# Mutating a minibinder against a Bacillus YhzD-like protein

The target is a YhzD-like protein from Bacillus.

Target sequence: MSKQQYAYRVAFYLSNGKEVSGRITHHEDPETYLKAIEGLIEKEKPILIKKLGTIIQSKYITHVKIVEVIVC

Starting binder: MRIRKRREERRGSVREVWYDFYDDRGRLVAKVEAEIRDDGTIPINPELGDMSEEELEEFYRLLARELGAELAQ

Modelled complex:
Amino acid sequence: MSKQQYAYRVAFYLSNGKEVSGRITHHEDPETYLKAIEGLIEKEKPILIKKLGTIIQSKYITHVKIVEVIVC
Amino acid sequence: MRIRKRREERRGSVREVWYDFYDDRGRLVAKVEAEIRDDGTIPINPELGDMSEEELEEFYRLLARELGAELAQ
Repeated sequence: MSKQQYAYRVAFYLSNGKEVSGRITHHEDPETYLKAIEGLIEKEKPILIKKLGTIIQSKYITHVKIVEVIVC
Repeated sequence: MRIRKRREERRGSVREVWYDFYDDRGRLVAKVEAEIRDDGTIPINPELGDMSEEELEEFYRLLARELGAELAQ
């Protein structure tokens, strides 16, 4: 069965104090998602977050949190 | 699929850019407004037509490339 799903809240915290966040439902577990995001941040390029409908400039990101994890 | 910049306007510190997306038959399948802000974000406001999962993935790849971004979920 390849239909394991995770629902979690991802929050990007920016150096200007702004928070960009939203809930994601995705087949990747939150730890794998976070590692992918951290890898993209290291590239120092903007990141288009499909589920949040926005692009975030990596150099403004101070940290990323994932919370409220539900295994479906 | 093909992306075309339709319009660009500067309003103070914000640049607004509009894109049209055409499938391989030349049909308009999406429109996007991007707001390039000075706060580290670019909100995306899409109007999406009917697209397959493959077409949606191509749409996001083209948009990300156009705006110089890496693509994430």

Every structure here is a prediction, and every statement about binding is inferred from those structures rather than measured.

## 1. P46I

What happens when P46I puts isoleucine in the binder's fifth strand? Predicted affinity falls, so the starting design remains the reference, the best design so far and the one each trial builds on. Neither side chain holds a steady contact with the target. Elsewhere, binder E57 loses its salt bridge to target K50, but the contacts do not show how the mutation causes that.

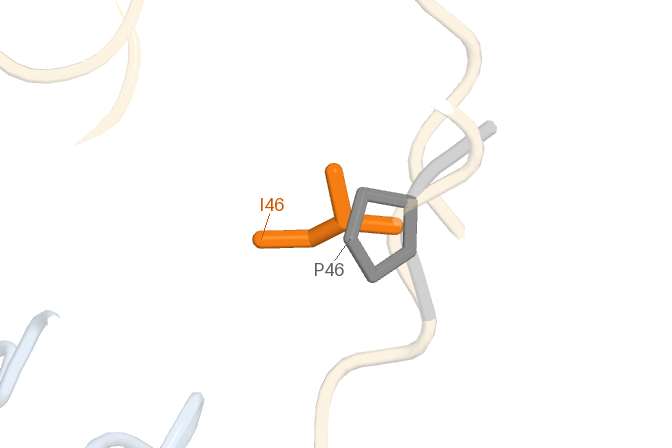
P46I, with the old side chain gray and the new one orange; target residues, blue in close-ups, are too distant to be drawn here. In every panel, a dashed line is a polar contact in that particular model; the text goes by what most predictions agree on, which may be fewer bonds.

## 2. A72L

How does A72L, a larger hydrophobic side chain in the binder's sixth strand, fare? It is predicted to bind better and becomes the reference. Alanine offers only backbone hydrogen bonds to target L48 and K50. Leucine keeps them and also nestles against target Y33, I37, L40, I47 and I49. Burying this hydrophobic patch probably accounts for the gain, even as a few contacts elsewhere disappear. Binder Q73 also gains a hydrogen bond to target K50.

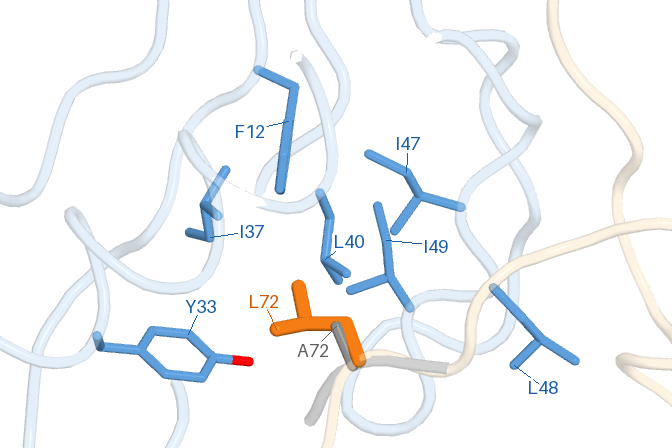
A72L among target F12, Y33, I37, L40, I47, L48 and I49.

## 3. D39Y

Suppose D39Y trades a charge in a binder loop for an aromatic ring: what follows? The variant is a poorer predicted binder. Aspartate forms a salt bridge with target K18, whereas tyrosine rests against target Y60. Binder I42 also loses its backbone hydrogen bond to target T54. The new ring contact apparently does not repay the lost polar interactions.

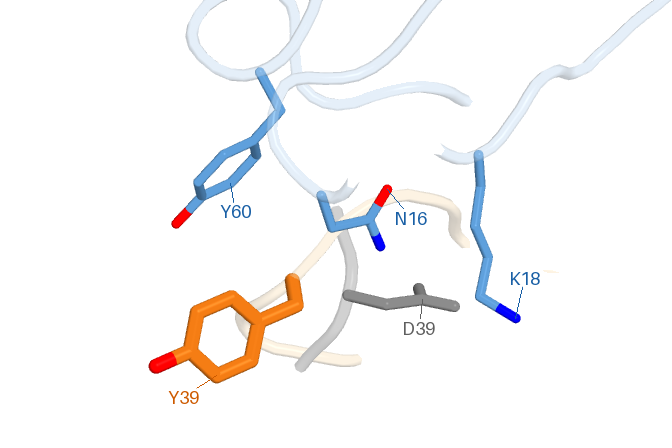
D39Y beside target N16, K18 and Y60.

## 4. L71K

What does a positive charge in the sixth strand, L71K, do? The design is expected to be a weaker binder. Leucine lies against target L48, while lysine only grazes target L40 and L48, and binder A69 loses touch with target I47. A flexible, charged side chain is probably a poorer cover for this nonpolar surface.

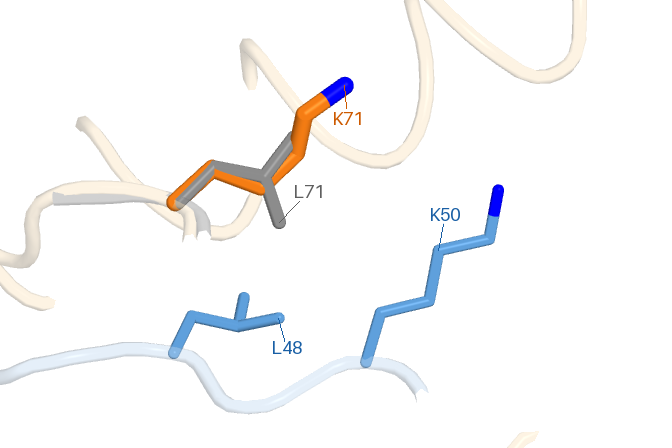
L71K with target L48 and K50.

## 5. R37E

Which way does the prediction move when R37E reverses a charge in the third strand? Predicted affinity falls. Arginine sits near the like charge of target K18, so glutamate might seem a natural partner for that lysine. Yet it makes no lasting target contact, and binder A64 parts from target L48. Removing an apparent repulsion does not guarantee an attraction, and the contacts leave this decline largely unexplained.

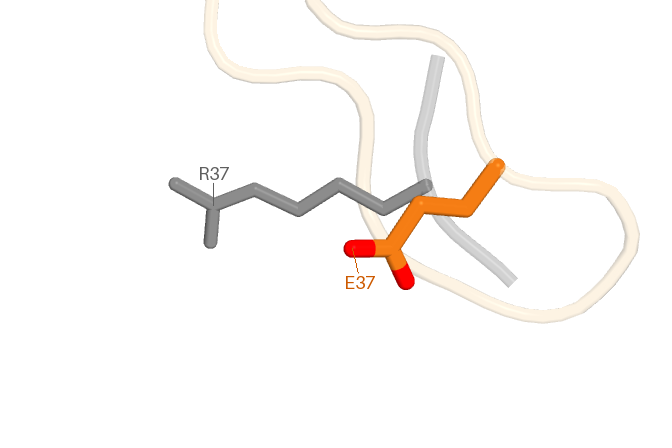
R37E, with the old binder laid onto the new pose and no target residue near enough to draw.

## 6. A64F

What comes of A64F, which places a ring on the binder's first helix? The variant is predicted to bind far worse. In the reference, alanine sits against target L48. With phenylalanine, the binder cannot be placed reliably on the target, so there are no new contacts to interpret. A plausible inference is that the helix lies too close to the target to admit a ring here.

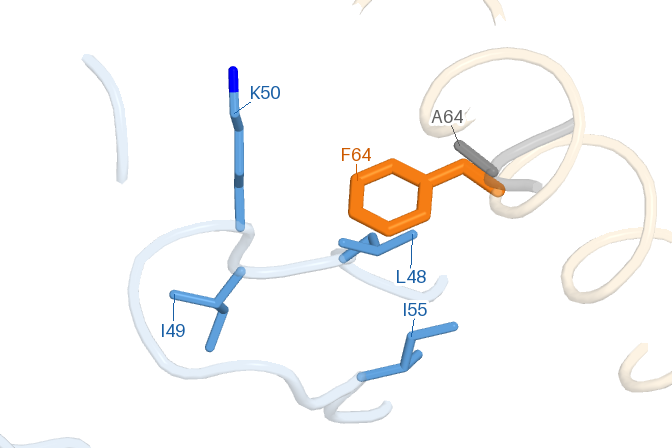
A64F laid onto the earlier design's pose, with target L48, I49, K50 and I55.

## 7. L72P

How does the sixth strand respond to L72P? The result is a poorer predicted binder. Proline still touches target Y33, I37 and I47, but gives up leucine's contacts with target L40 and I49 and the backbone hydrogen bonds to target L48 and K50. Proline has no amide hydrogen to donate and restricts the backbone, so it probably disrupts strand pairing while filling less of the patch.

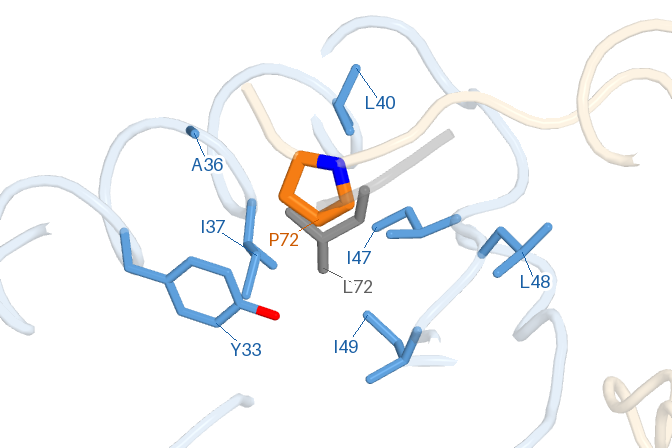
L72P among target Y33, A36, I37, L40, I47, L48 and I49.

## 8. Y60L/A64V

What if the first helix takes Y60L/A64V together? Predicted affinity falls sharply. Binder L60 retains tyrosine's contact with target K50 and adds target L48, which valine touches just as alanine does. The losses lie elsewhere: binder I42, L67 and A69 lose interactions with target T54, I55 and I47, respectively. A branched valine may nudge the helix out of place, but neither mutation is tested alone, so the blame cannot be assigned.

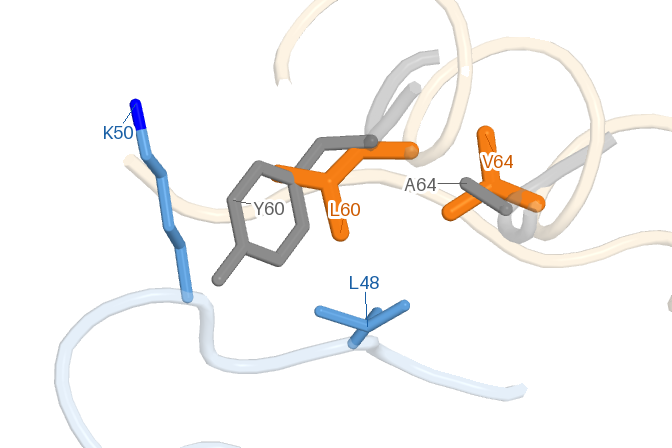
Y60L/A64V beside target L48 and K50.

## 9. G40R

What is the effect of G40R, which gives a fourth-strand glycine a long, charged side chain? This design is predicted to bind worse. The backbone hydrogen bond to target Q57 survives, and arginine reaches target N16 and Y60. However, binder D39 loses its salt bridge to target K18, and binder A69 leaves target I47 and I55. A positive charge next to that aspartate may compete with the target's lysine.

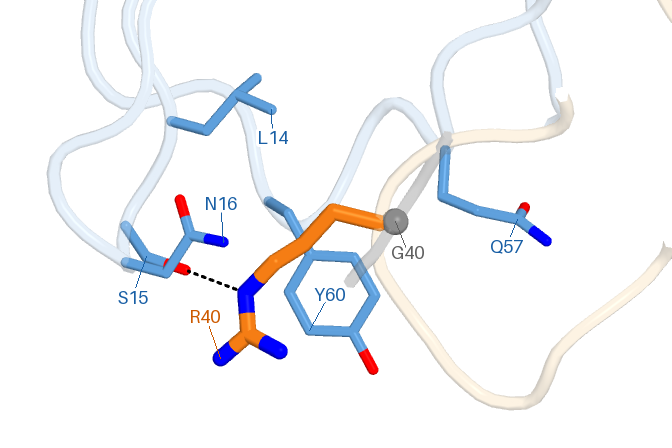
G40R with target L14, S15, N16, Q57 and Y60.

## 10. P43S/Q73D

Where does P43S/Q73D, altering the fourth strand and the C terminus, leave the design? It is expected to be a much weaker binder. Aspartate replaces glutamine's hydrogen bond to target K50 with a salt bridge and adds backbone hydrogen bonds to target H26 and Y33. Serine loses proline's faint contact with target G53 and T54, while binder A69 separates from target I47 and I55. Proline may help hold the local backbone in shape, though this trial cannot separate the mutations.

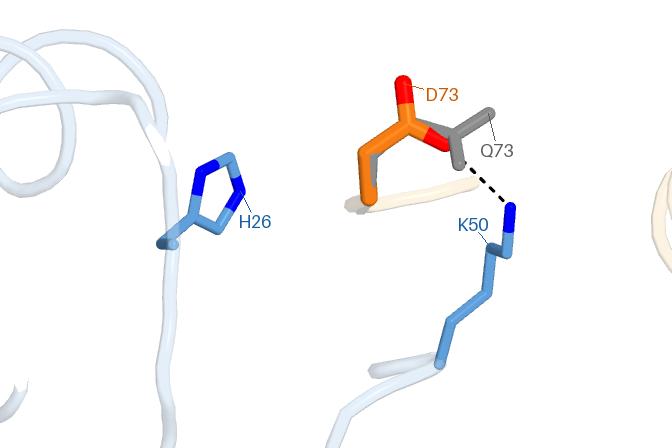
Q73D beside target H26 and K50.

## 11. D39T

How does a small, neutral side chain do in the loop, as in D39T? Predicted affinity falls. Threonine leans on target Y60 and cannot form aspartate's salt bridge with target K18. Binder R37 gains a backbone hydrogen bond to target Q57, but binder I42 loses its own to target T54. The resemblance to D39Y suggests that bulk alone is not the trouble at this position.

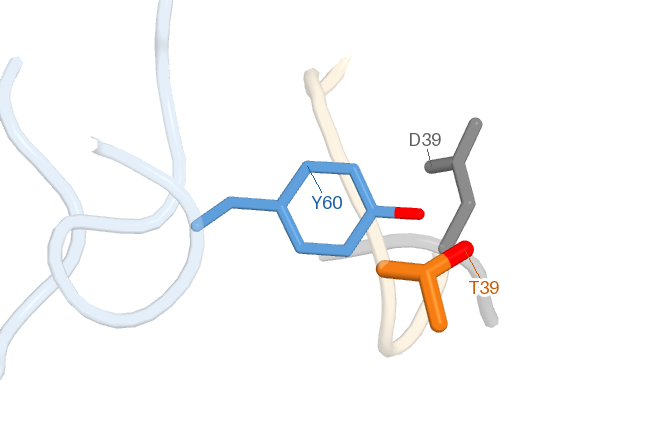
D39T near target Y60, with the old binder laid onto the new pose.

## 12. D39E

And what of D39E, which keeps the charge and lengthens the side chain by a carbon? It is a poorer predicted binder than the reference. Glutamate merely brushes target Q57 and Y60. The salt bridge to target K18 disappears again, as does the hydrogen bond from binder I42 to target T54. Taken together, the replacements suggest that this loop depends on aspartate's short reach as well as its charge.

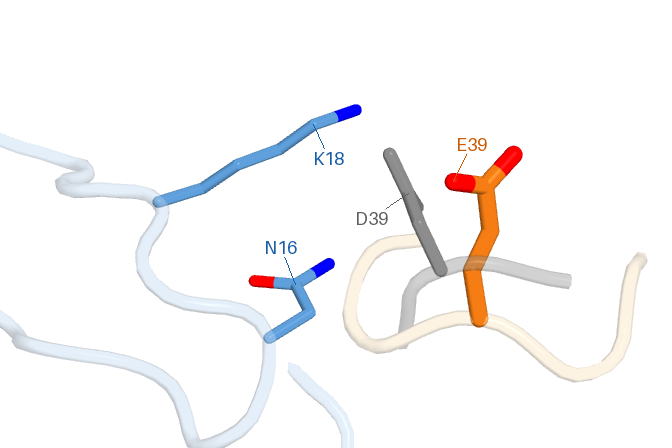
D39E beside target N16 and K18.

## 13. L72Y

What happens when L72Y brings an aromatic ring and a hydroxyl to the sixth strand? The variant is predicted to bind much worse. Tyrosine preserves the backbone pairing and the contacts with target Y33, I37 and L40, and even adds target A36 and a hydrogen bond to target E28. But it loses leucine's contacts with target I47 and I49, and binder Q73 loses its hydrogen bond to target K50. Matching the patch's shape seems to matter more than adding a polar bond.

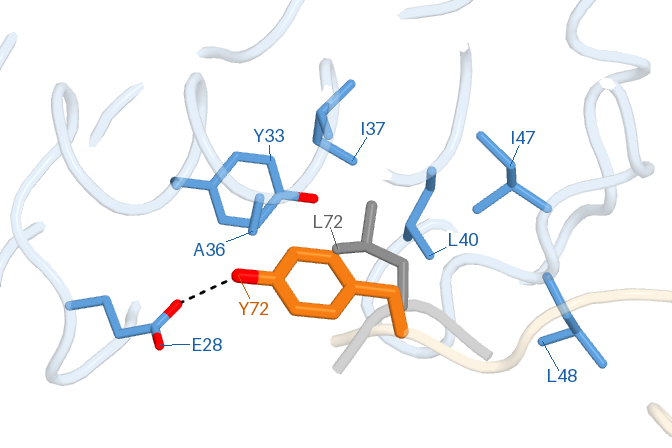
L72Y among target E28, Y33, A36, I37, L40, I47 and L48.

## 14. Y60W

What does Y60W, a larger ring system on the first helix, bring? Predicted affinity rises, and the mutation joins A72L in the reference. Tyrosine lies against target K50, while tryptophan spans both target K50 and L48, with no other contacts changing. Its broad face probably covers the leucine together with the nonpolar stem of the lysine. Leucine at this position reaches the same residues in trial 8, but A64V clouds that comparison.

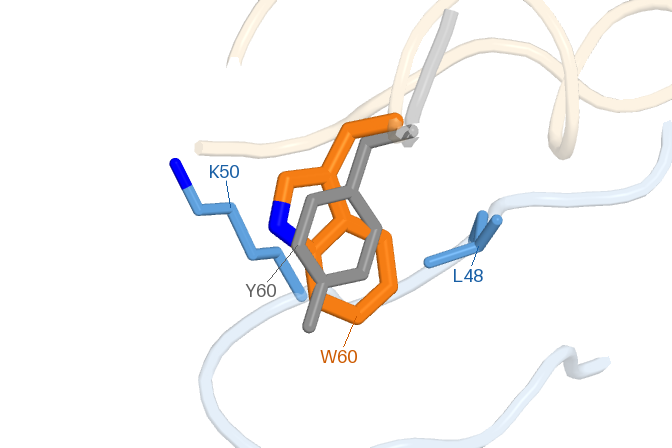
Y60W with target L48 and K50.

## 15. A64L/L71P

How does A64L/L71P, changing both the first helix and the sixth strand, turn out? It is a far poorer predicted binder. Binder L64 still meets target L48, as alanine does, but binder P71 only skims target L40 and L48, where leucine lay against the latter. Binder I44, E57 and L63 lose interactions with target G53, K50 and L48, respectively. Crowding by leucine and strand distortion by proline are both plausible, and their shares are unknown.

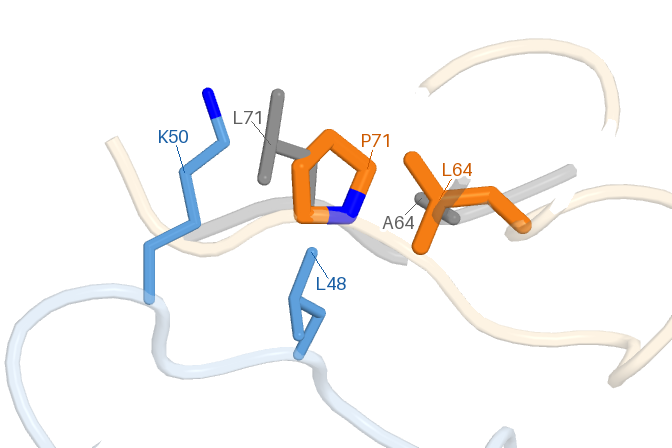
A64L/L71P beside target L48 and K50.

## 16. A69W/E70I

What should we expect from A69W/E70I, where a binder loop enters the sixth strand? Predicted affinity falls steeply. In the reference, alanine tucks against target P46, I47, L48 and I55. Glutamate forms salt bridges with target K43 and K45 and pairs its backbone with target P46 and L48. The variant yields no trustworthy arrangement of the complex. Tryptophan may overfill a tight space and isoleucine cannot supply the charge, so either or both could be responsible.

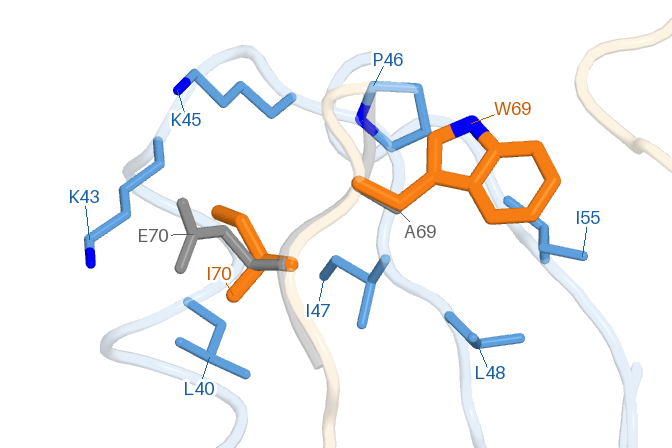
A69W/E70I with target L40, K43, K45, P46, I47, L48 and I55.

## 17. N45D

What follows when N45D turns an amide in a binder loop into an acid? Predicted affinity is essentially unchanged, and the reference keeps its asparagine. Neither residue engages the target consistently. The two are similar in size, and the new charge apparently finds nothing across the interface to attract or repel.

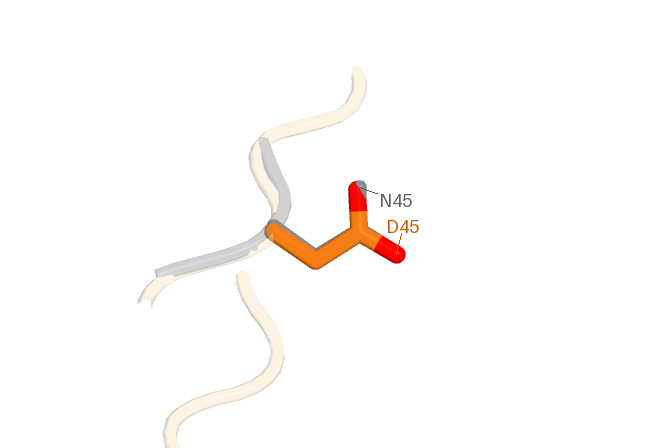
N45D, with no target residue close enough to be drawn.

## 18. I44L/L67H

How does I44L/L67H, with one mutation in a loop and one in the first helix, compare? The design is expected to be a stronger binder and becomes the reference. Binder L44 keeps isoleucine's backbone hydrogen bond to target G53 and its contacts with target G53 and I55, then adds target L48 and T54. Histidine touches target I55 as the leucine it replaces does, although binder A69 no longer does so. The wider reach of binder L44 is a tempting explanation, but the credit belongs to the pair.

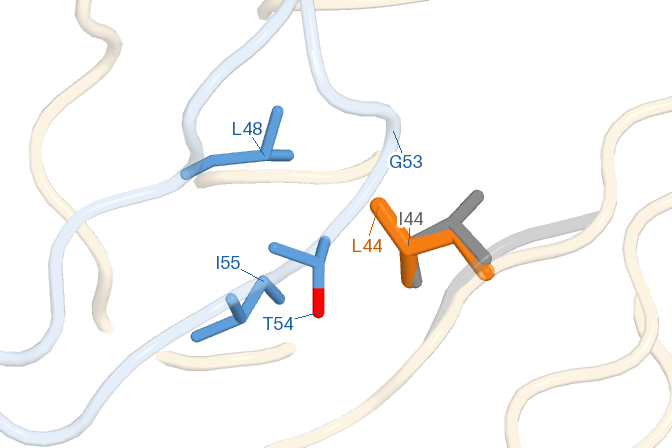
I44L among target L48, G53, T54 and I55.

## What this target wants from a binder

The best design carries I44L/Y60W/L67H/A72L and is predicted to bind far better than the start, with a confidently modelled interface.

Final binder: MRIRKRREERRGSVREVWYDFYDDRGRLVAKVEAEIRDDGTIPLNPELGDMSEEELEEFWRLLAREHGAELLQ

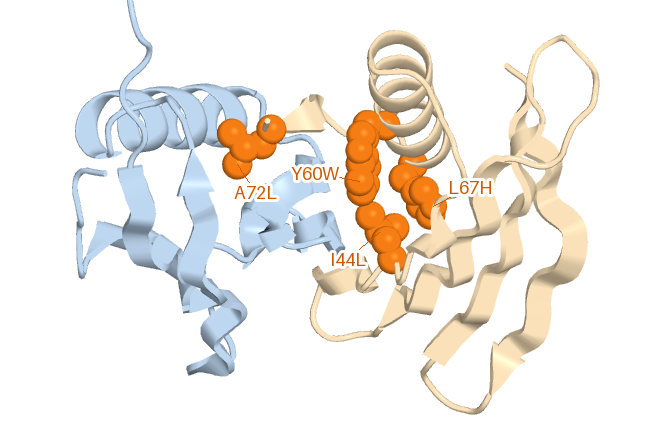
The final complex, with the target pale blue, the binder pale orange and side chains that differ from the start as orange spheres.

The predictions favor a binder that pairs its backbone with the target's strands. Binder G40, I42 and L44 bond to target Q57, I55 and G53, while binder E70 and L72 bond along target P46, L48 and K50.

Around that framework, they favor nonpolar side chains of suitable shape. Leucine does best among the residues tried at binder position 72, facing target Y33, I37, L40, I47 and I49. Target L48 is surrounded by tryptophan at binder position 60, leucines at 44, 63 and 71, and a small alanine at 64. Histidine at 67 is accommodated beside target I55, at least together with I44L. For charge, the favored designs retain binder D39 opposite target K18 and binder E70 opposite target K43 and K45.

The predictions disfavor replacing binder D39, even with glutamate, and enlarging binder A64. They also count against proline or tyrosine at binder position 72, lysine at 71 and arginine at 40, while the warning against changing A69 and E70 rests on a joint mutation. Even binder R37 and P46, which make no evident favorable contact, are predicted to do better than the replacements tried.